Questions at the Interface of a HotDog ACOT-Type Domain and a Minibinder

How does a small helical protein hold on to a surface that is greasy in one place and polar in the next? The target, a HotDog ACOT-type domain-containing protein, poses that problem. Its strands present a row of valines, which favor nonpolar partners. Around them lie exposed backbone groups that can take hydrogen bonds, and acidic side chains that can pair with positive charge. A binder has to cover the first without neglecting the others. The structures here are computed, not measured, and so is every verdict on binding, which rests on how a structure prediction model judged the interface.

Target sequence: MSTPPVAPLDRSETTFRFLAEPSSVNFGGKVHGGALMKWIDETAYACSAVWSGRYCVTVSVGNIRFRRPILVGNLVELRARVVATGRTSMHIHVSVQAGDPKGGELLQTTDCLVVMVAVNENGHPVQVPAFVPQTDEQKRLARYAMDVKEALDAIVELKPEEVAQGKV
Starting binder sequence: MAQYYINRLEEILRELRSGGDVEEQWRKWAKVMKEFKSWFESVDGVDQADLREFRQLALSVAAELIERQ

Computed backbone of the complex, before any changes:
Amino acid sequence: MSTPPVAPLDRSETTFRFLAEPSSVNFGGKVHGGALMKWIDETAYACSAVWSGRYCVTVSVGNIRFRRPILVGNLVELRARVVATGRTSMHIHVSVQAGDPKGGELLQTTDCLVVMVAVNENGHPVQVPAFVPQTDEQKRLARYAMDVKEALDAIVELKPEEVAQGKV
Amino acid sequence: MAQYYINRLEEILRELRSGGDVEEQWRKWAKVMKEFKSWFESVDGVDQADLREFRQLALSVAAELIERQ
């Protein structure tokens, strides 16, 4: 008989689960935005560090879709996934689900795209492994990340003088 | 210079905290994120302290945008 199955390590995905503690909440028992963004950033960092084997820095946070608050005592699940790579960059989709652990169902509360860049000890960008989507879900997320990039490019194009002014 | 982007994020955060228009500041924030990414990719390294400050400010703005929902 084979050994008990061990879930394959998916180096493109990192998941955290925990209970939302009172220290993370605002008045009214809802997790405050600062705590939520800290969790998102930490999960994206972990995902990118596992993928690249490097220290990583956040260079973009975008397309935040906030659907519902997280309540104290909820079971919170953050799922970070590499959805695309450039030479040194990793595009990380972070999905946040939460719900009453006694109720059996977690609901989507927030998701966003985070861009991480791997760096060496001098802060210089370094090459990362290329991510090639394999599953239908990975392909859908890669397409979503591209659509978001195209939408952001369109915003920049509508007001080129604000972008192109070189305010350094 | 990272300081240019840091200053822009500080201004956005200040406007949000003083009750400024959320949609306007969201667009400015999205624009700063895109510009910083492009600039960061075009230069030969950035001071680590500046990167940490940029990151902290970017997350603070995101948190304020969520709180203003």
């Amino acid at each position: 008989m084979s050994t008990p199955p061990v879930a394959p390590l998916d180096r493109s995905e990192t998941t955290f689960r925990f209970l939302a503690e009172p220290s993370s909440v605002n008045f009214g028992g809802k997790v405050h935005g600062g705590a939520l963004m800290k969790w998102i950033d930490e999960t994206a960092y972990a995902c990118s560090a596992v993928w690249s084997g490097r220290y990583c820095v956040t260079v973009s946070v975008g397309n935040i879709r906030f659907r519902r608050p997280i309540l104290v005592g909820n079971l919170v699940e953050l799922r970070a996934r590499v959805v695309a790579t450039g030479r040194t960059s990793m595009h990380i989709h972070v999905s946040v689900q939460a719900g009453d652990p006694k109720g059996g169902e977690l609901l989507q509360t927030t998701d966003c795209l985070v861009v991480m860049v791997a760096v060496n000890e001098n802060g210089h960008p370094v090459q990362v492994p290329a991510f090639v989507p394999q599953t239908d879900e990975q392909k859908r997320l890669a397409r979503y990340a591209m659509d978001v990039k195209e939408a952001l490019d369109a915003i920049v194009e509508l007001k080129p003088e604000e972008v192109a002014q070189g305010k350094v | 210079m990272a300081q240019y982007y840091i200053n822009r994020l500080e201004e956005i955060l200040r406007e949000l905290r003083s009750g400024g228009d959320v949609e306007e500041q969201w667009r400015k924030w999205a624009k700063v994120m895109k510009e910083f990414k492009s600039w960061f990719e075009s230069v030969d390294g950035v001071d680590q302290a500046d990167l940490r400050e940029f990151r902290q400010l970017a997350l603070s703005v995101a948190a304020e945008l969520i709180e203003r929902q």

Two binder helices do most of the work in the starting model. On helix 2, Trp29, Phe36 and Phe40 cover the target's strands, while Lys34 forms a salt bridge with target Asp153. On helix 3, Leu51, Leu59 and Ile66 add nonpolar contacts, and Arg55 pairs with target Asp41. Each variant below is compared with the running best, which at first is this starting design.

1. Binder residue 37 sits on helix 2, facing the target's strands. What does the swap Lys37 to Phe do there? Result: This variant is predicted to bind far more tightly, and it becomes the running best. Lys37 packs against target Val59 and Val115; Phe37 keeps both and adds Ser89 and His91. A likely reason is that an uncharged aromatic ring suits this mostly nonpolar patch better than a charged chain.

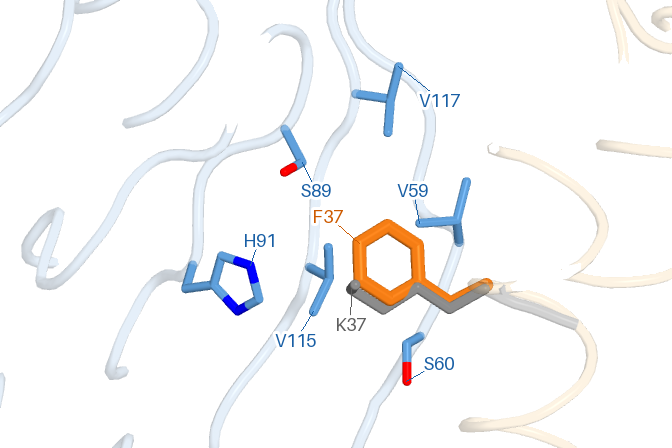
Close-up of Lys37 to Phe, with the old side chain gray, the new one orange and target residues including Val59, Ser89, His91 and Val115 blue. The close-ups each come from a single predicted structure, whose polar contacts are dashed; the text goes by what most predictions agree on, which may be fewer bonds.

2. One helical turn earlier, binder residue 33 lies over target Ser60 and Val61. How does the swap Met33 to Gln fare? Result: It is predicted to be tolerated, with binding about level, so Met33 stays in the running best. Gln33 still packs on Ser60 and Val61, and its side chain gains a hydrogen bond to the backbone of Val61. That gain may be offset by the loss of a nonpolar side chain, while small shifts around Trp26, Trp29 and Phe37 blur the picture.

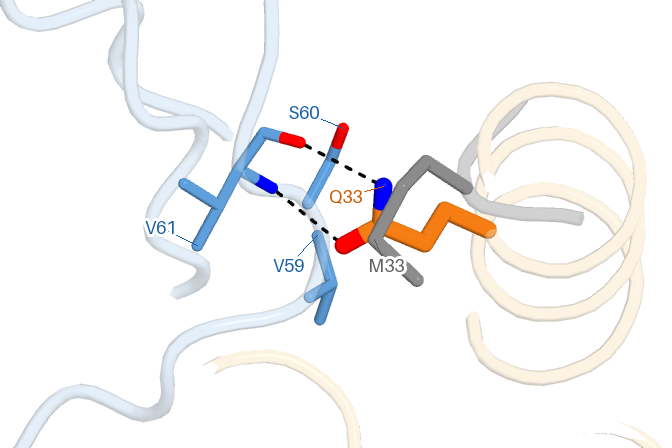
Close-up of Met33 to Gln beside target Val59, Ser60 and Val61.

3. Binder residue 48, near the start of helix 3, lies close to a target loop. What follows from the swap Gln48 to Arg? Result: The variant is predicted to bind more weakly, and the running best is unchanged. Gln48 only grazes target Val57 and Gly123, whereas Arg48 packs on Tyr55. The contacts do not explain the decline, since the new side chain appears to touch more firmly than the old one.

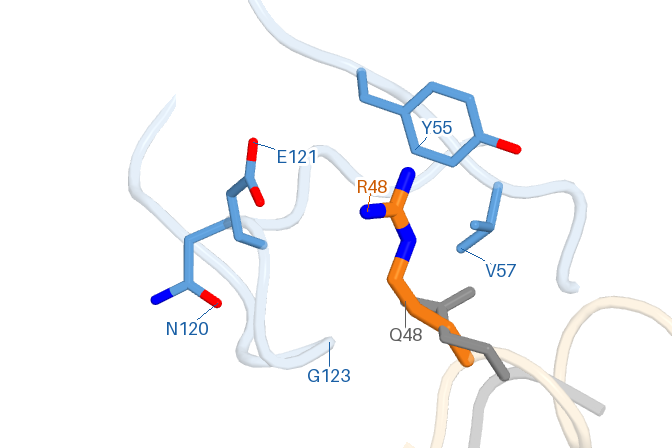
Close-up of Gln48 to Arg near target Tyr55, Val57, Asn120, Glu121 and Gly123.

4. What if Met33 to Gln is joined by two helix 3 swaps, Arg52 to Gln and Ala63 to Gly? Result: Together they are predicted to be tolerated, leaving binding about the same and the running best as it was. Gln33 again adds a side-chain hydrogen bond to the backbone of Val61. Arg52 has no steady target contact, and Gln52 merely brushes Tyr55. Ala63 packs on target Gly33, while Gly63 makes only light contact there, plausibly because it has no side chain to offer. Small effects could be cancelling within the trio.

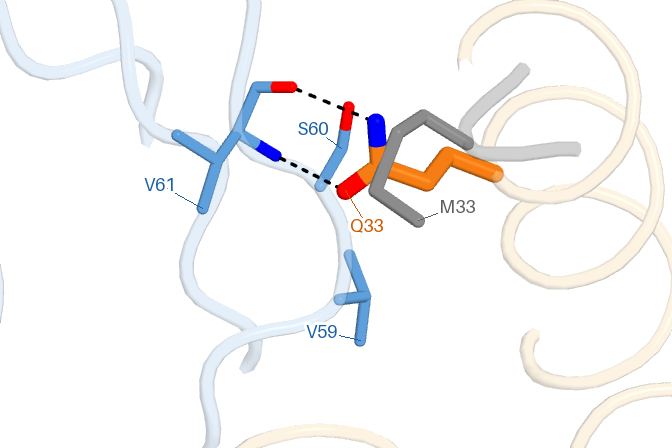
Close-up of Met33 to Gln, from the three-swap variant, beside target Val59, Ser60 and Val61.

5. Binder Leu51, on helix 3, rests against target Val57. Does a bulkier nonpolar group, in the swap Leu51 to Phe, change the fit? Result: It is predicted to be strongly damaging, and Leu51 remains. Phe51 keeps the Val57 contact and even adds Val59, so a contact list alone would not foretell this. One possible reason is size: the larger ring may crowd a space that leucine fills comfortably.

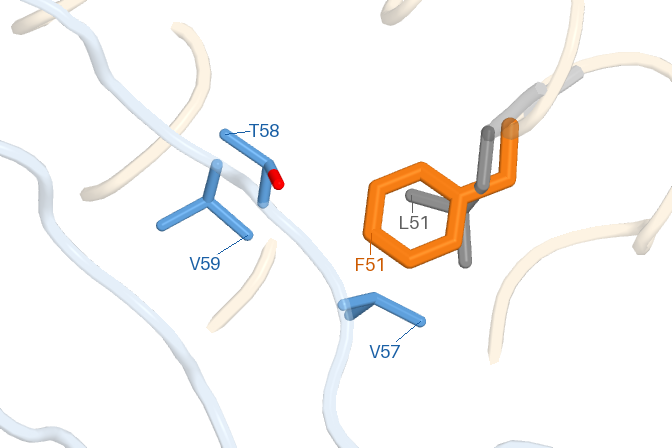
Close-up of Leu51 to Phe beside target Val57, Thr58 and Val59.

6. Near the end of helix 3, binder Ile66 reaches target Met37, Ile64 and Phe66. What does the slightly shorter side chain in the swap Ile66 to Val do? Result: The variant is predicted to bind more weakly, so the running best keeps Ile66. Val66 holds on to target Phe66 but loses Met37 and Ile64. The smaller side chain probably covers less of this nonpolar surface.

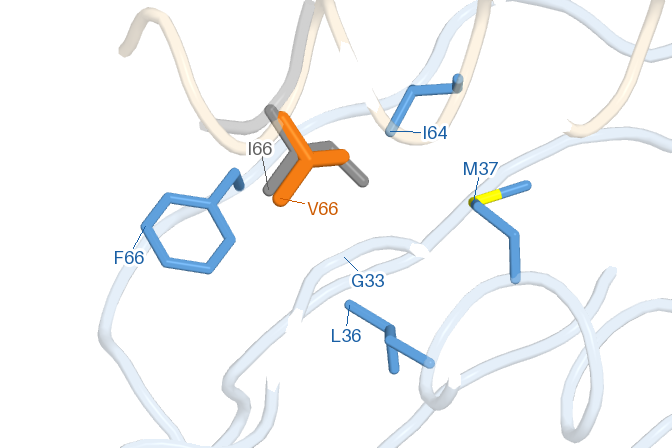
Close-up of Ile66 to Val near target Gly33, Leu36, Met37, Ile64 and Phe66.

7. Three swaps on helix 2 alter its charge: Arg27 to Glu, Lys31 to Glu and Glu41 to Ile. How does the combination behave? Result: It is predicted to be damaging, and none of the three is kept. Residue 27 has no steady target contact before or after. Lys31 packs on target Val156, which Glu31 only grazes. Glu41 brushes Ser89, and Ile41 brushes Thr88 and Val117 instead. Extra negative charge near target Asp153 may be unfavorable, but the trio does not show which swap is responsible.

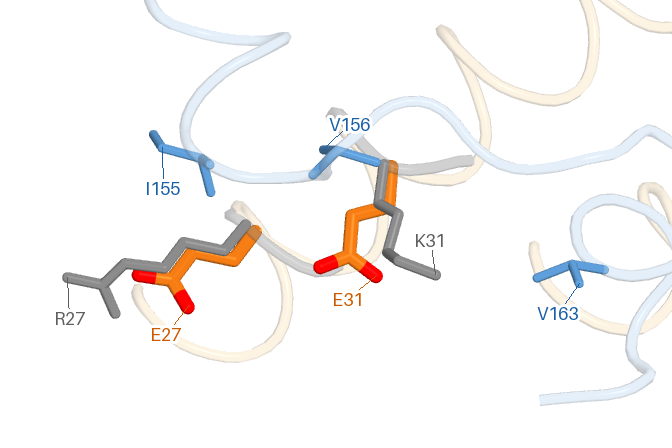
Close-up of Arg27 to Glu and Lys31 to Glu near target Ile155, Val156 and Val163.

8. What happens when Met33 to Gln appears with Glu41 to Leu, also on helix 2, and Arg55 to Lys on helix 3? Result: This variant is predicted to bind more tightly, and all three swaps join Phe37 in the running best. Gln33 packs on Ser60 and Val61 and hydrogen-bonds to the backbone of Val61. Glu41 barely reaches Ser89, whereas Leu41 packs on Val117 and Pro125, a nonpolar match that may help. Lys55 retains both the packing and the salt bridge that Arg55 makes with Asp41. Gln33 was neutral alone, but the separate shares of Leu41 and Lys55 remain unknown.

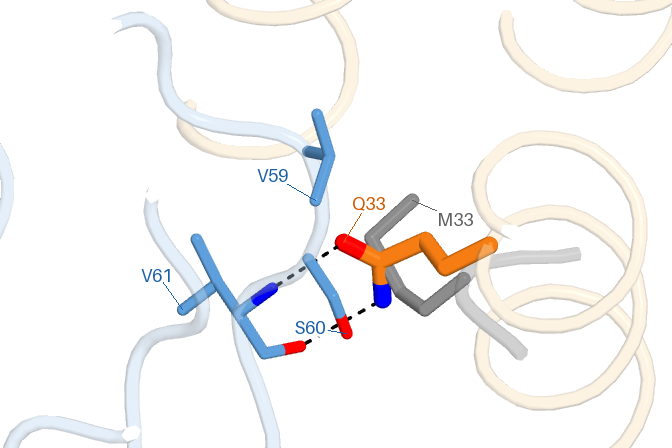
Close-up of Met33 to Gln, from the three-swap variant, beside target Val59, Ser60 and Val61.

9. Against this new running best, what do Ala30 to Gln and Phe40 to Leu on helix 2 do alongside Gln48 to Arg on helix 3? Result: The set is predicted to be tolerated, with no clear change, and is not carried forward. Leu40 keeps Val117 and Pro125 but gives up the Val57, Val59 and Val119 contacts of Phe40. Meanwhile, the side chain of Gln30 hydrogen-bonds to the backbone of Val61, and that of Arg48 to the backbone of Asn120. These polar gains may offset the lost packing, though the swaps cannot be separated.

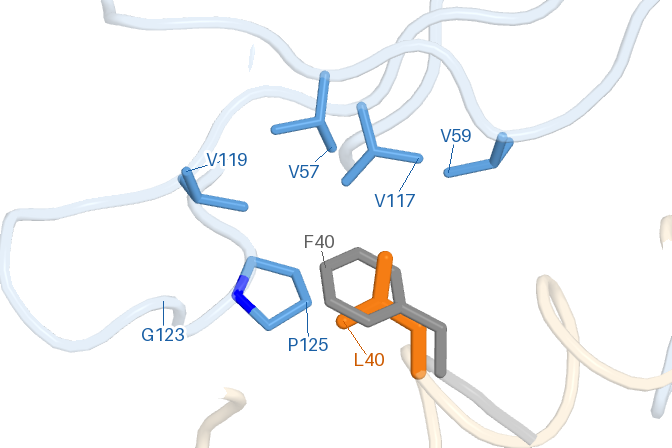
Close-up of Phe40 to Leu near target Val57, Val59, Val117, Val119, Gly123 and Pro125.

10. Three more helix 2 swaps come together: Trp26 to Phe, Ala30 to Leu and Phe36 to His. Can the interface absorb them? Result: They are predicted to be severely damaging, and the running best stands. Trp26 packs on target Leu152 and Ile155, and Phe36 on Val59; their replacements make no steady target contact. Leu30 only skims Ile155 and Val156. The whole binder also shifts its pose. Losing two aromatic contacts is a plausible cause, but no single swap can be blamed.

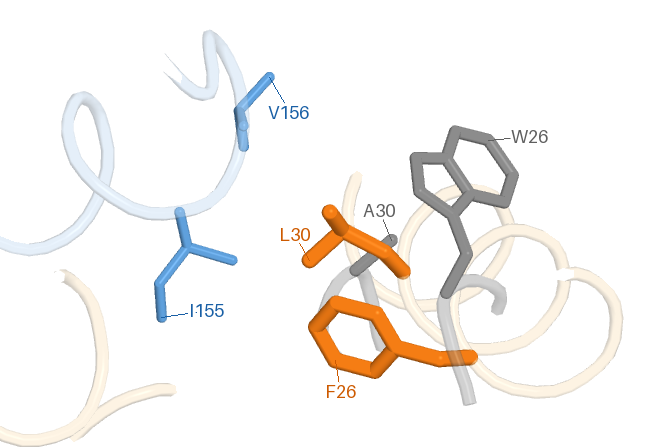
Close-up of Trp26 to Phe and Ala30 to Leu near target Ile155 and Val156, with the old binder laid onto the new pose.

11. Here Glu15 to Gln on helix 1 and Arg27 to Tyr on helix 2 accompany Gln48 to Arg. What is the combined effect? Result: Binding is predicted to stay about level, and the running best does not change. Residue 15 has no steady target contact in either form. Arg27 only skims Ile155, while Tyr27 packs on Ile155, Val156 and Lys159 and hydrogen-bonds through its side chain to the backbone of Val156 and Lys159. Arg48 gains its bond to Asn120, and Leu41 loses Val117. Why the added contacts bring no predicted benefit is unclear.

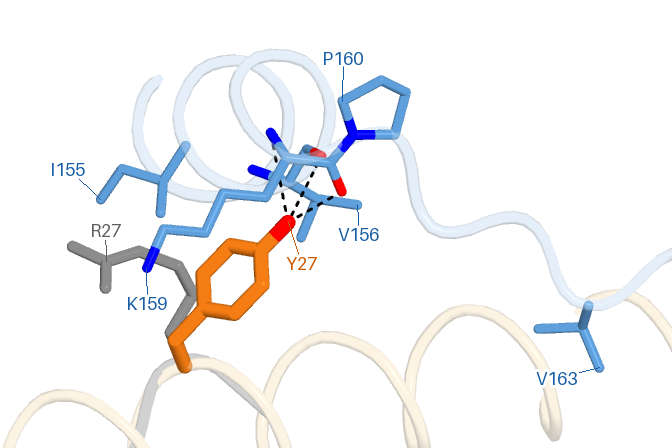
Close-up of Arg27 to Tyr near target Ile155, Val156, Lys159, Pro160 and Val163.

12. The swap Ile66 to Val returns by itself, now in the improved background. Does it behave as before? Result: This time it is predicted to be tolerated, with binding about equal, though Ile66 is retained. Val66 again loses Met37 and Ile64 and keeps target Phe66. The cost of the shorter side chain therefore seems to depend on the rest of the binder, and the contacts do not show why.

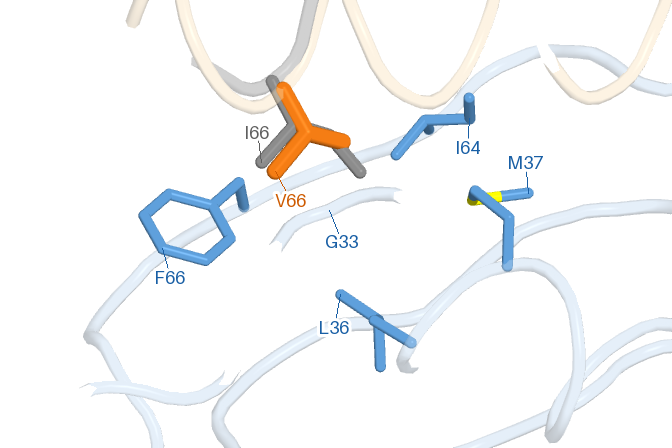
Close-up of Ile66 to Val near target Gly33, Leu36, Met37, Ile64 and Phe66.

13. What if helix 3 is trimmed at three places, with Leu51 to Val, Ile66 to Val and Glu67 to Ala? Result: The trio is predicted to be neutral, and the running best stays as it was. Val51 still packs on target Val57. Val66 keeps only target Phe66, and Ala67 loses the side-chain hydrogen bond that Glu67 makes to the backbone of Gly33. Leu59 gains Val61, which might compensate in part.

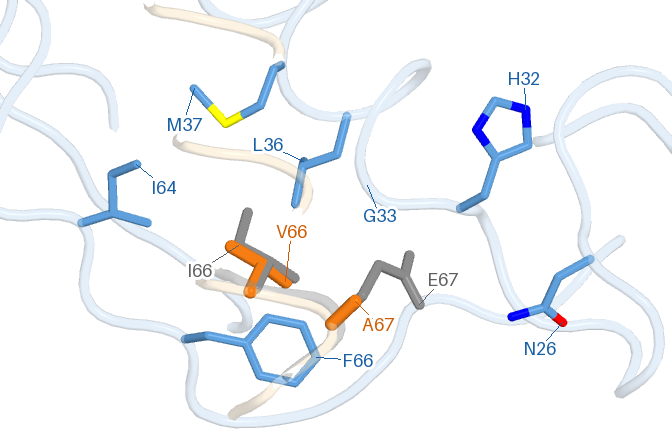
Close-up of Ile66 to Val and Glu67 to Ala near target Asn26, His32, Gly33, Leu36, Met37, Ile64 and Phe66.

14. Binder Leu59 sits mid-helix 3, between target Met37 and Asp41. Is a positive charge welcome there, as in the swap Leu59 to Lys? Result: It is predicted to be highly damaging, so Leu59 stays. Lys59 gains a salt bridge with Asp41 but loses its packing on Met37. The likely reason is that a charged chain is a poor substitute for a nonpolar one here, especially as Lys55 already pairs with Asp41.

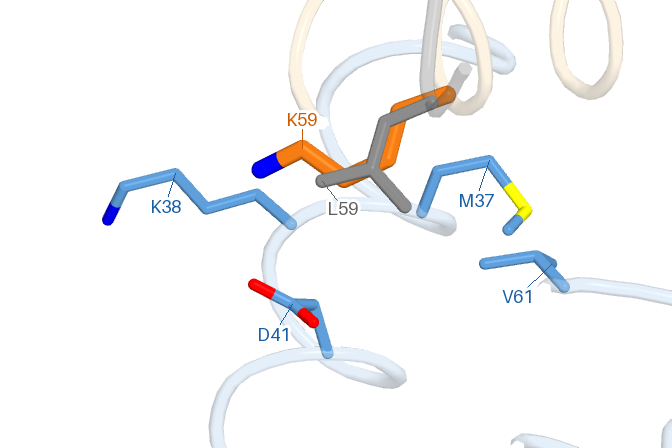
Close-up of Leu59 to Lys near target Met37, Lys38, Asp41 and Val61.

15. How does Gln48 to Arg fare when tested alone in the improved background? Result: The swap is predicted to be tolerated, making no clear difference, and Gln48 is kept. Arg48 packs on target Tyr55 and hydrogen-bonds through its side chain to the backbone of Asn120, where Gln48 has only glancing contacts. The earlier penalty is absent, but the firmer contacts earn no predicted gain.

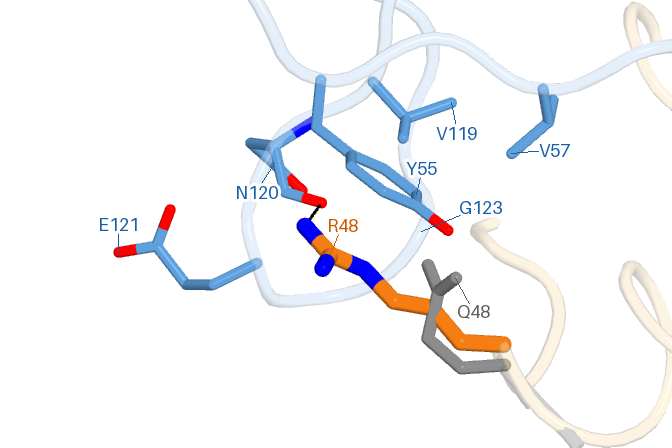
Close-up of Gln48 to Arg near target Tyr55, Val57, Val119, Asn120, Glu121 and Gly123.

16. Three neighboring helix 2 positions change at once: Gln33 to Ile, Phe37 to Gln and Phe40 to Met. What becomes of the strand-facing surface? Result: The variant is predicted to bind far more weakly, and the running best is untouched. Ile33 loses Val61 and its hydrogen bond, Gln37 loses Ser89 and Val117, and Met40 loses Val119 and Pro125. Replacing an aromatic ring with a polar chain at 37 may contribute, but the damage cannot be assigned to one swap.

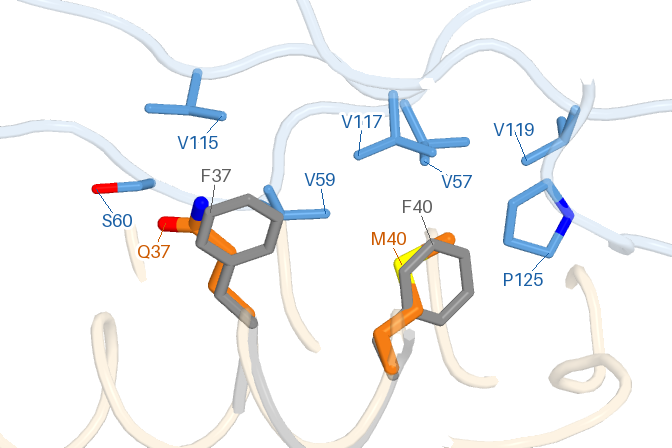
Close-up of Phe37 to Gln and Phe40 to Met near target Val57, Val59, Ser60, Val115, Val117, Val119 and Pro125.

17. Does residue 33 still accept its original side chain, through the swap Gln33 to Met? Result: Binding is predicted to remain about the same, and Gln33 stays in the running best. Met33 packs on target Ser60 and Val61 but lacks the side-chain hydrogen bond to the backbone of Val61. Nonpolar contact may make up for that bond, which fits the even result seen for the reverse swap.

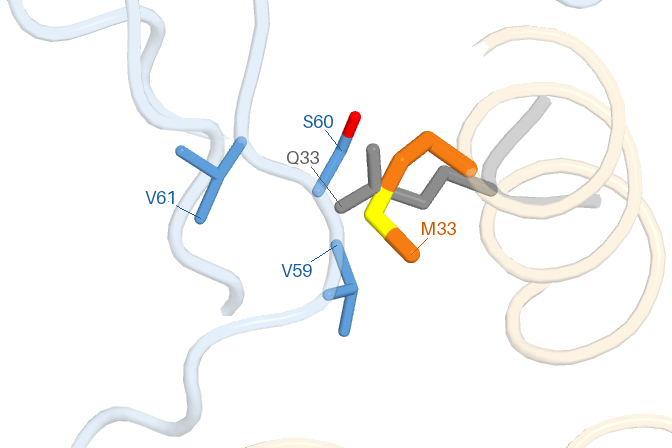
Close-up of Gln33 to Met beside target Val59, Ser60 and Val61.

The overall best is therefore the variant from question 8, carrying Phe37, Gln33, Leu41 and Lys55. It is predicted to bind far more tightly than the starting design.

Final binder sequence: MAQYYINRLEEILRELRSGGDVEEQWRKWAKVQKEFFSWFLSVDGVDQADLREFKQLALSVAAELIERQ

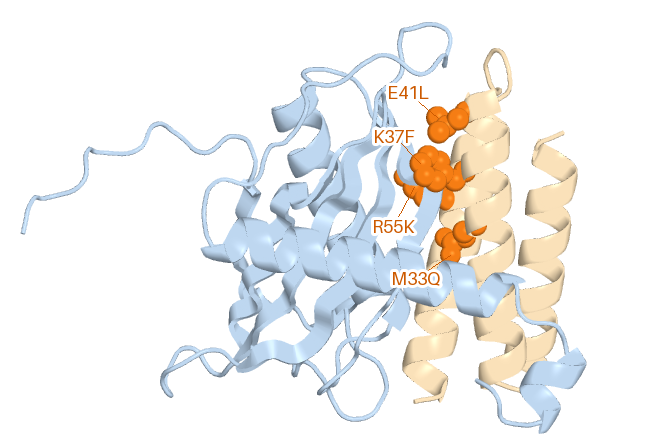
The whole final complex, with the target pale blue, the binder pale orange and the side chains that differ from the start shown as orange spheres.

What does this target want from a binder? The predictions favor a nonpolar face on helix 2 against the target's valines. Position 37 gives the clearest lesson: phenylalanine is strongly preferred to lysine. Phe36 and Phe40 cover the same strands, and Trp26 and Trp29 extend the contact on either side of them. Leucine at 40 was tolerated in company, so an aromatic ring there may not be essential. Leucine at 41 is a reasonable choice beside Val117 and Pro125, though its benefit was never isolated.

On helix 3, the predictions favor leucine at 59 and advise against lysine there, even with Asp41 in reach. Position 51 suits leucine; valine passed in combination, but phenylalanine looks too costly. Isoleucine at 66 is the cautious choice, because valine was harmful in one background and neutral in another.

Polar side chains matter at particular spots. Lys34 pairs with Asp153, and either arginine or lysine at 55 can pair with Asp41. Position 33 accepts glutamine or methionine. Arginine at 48 offers no predicted advantage, and the bond from Glu67 may be dispensable. What to avoid is charge in place of nonpolar packing, extra bulk at 51 and, more tentatively, added acids on helix 2 near Asp153 or the loss of several helix 2 aromatics at once. New contacts alone are no guarantee of tighter predicted binding.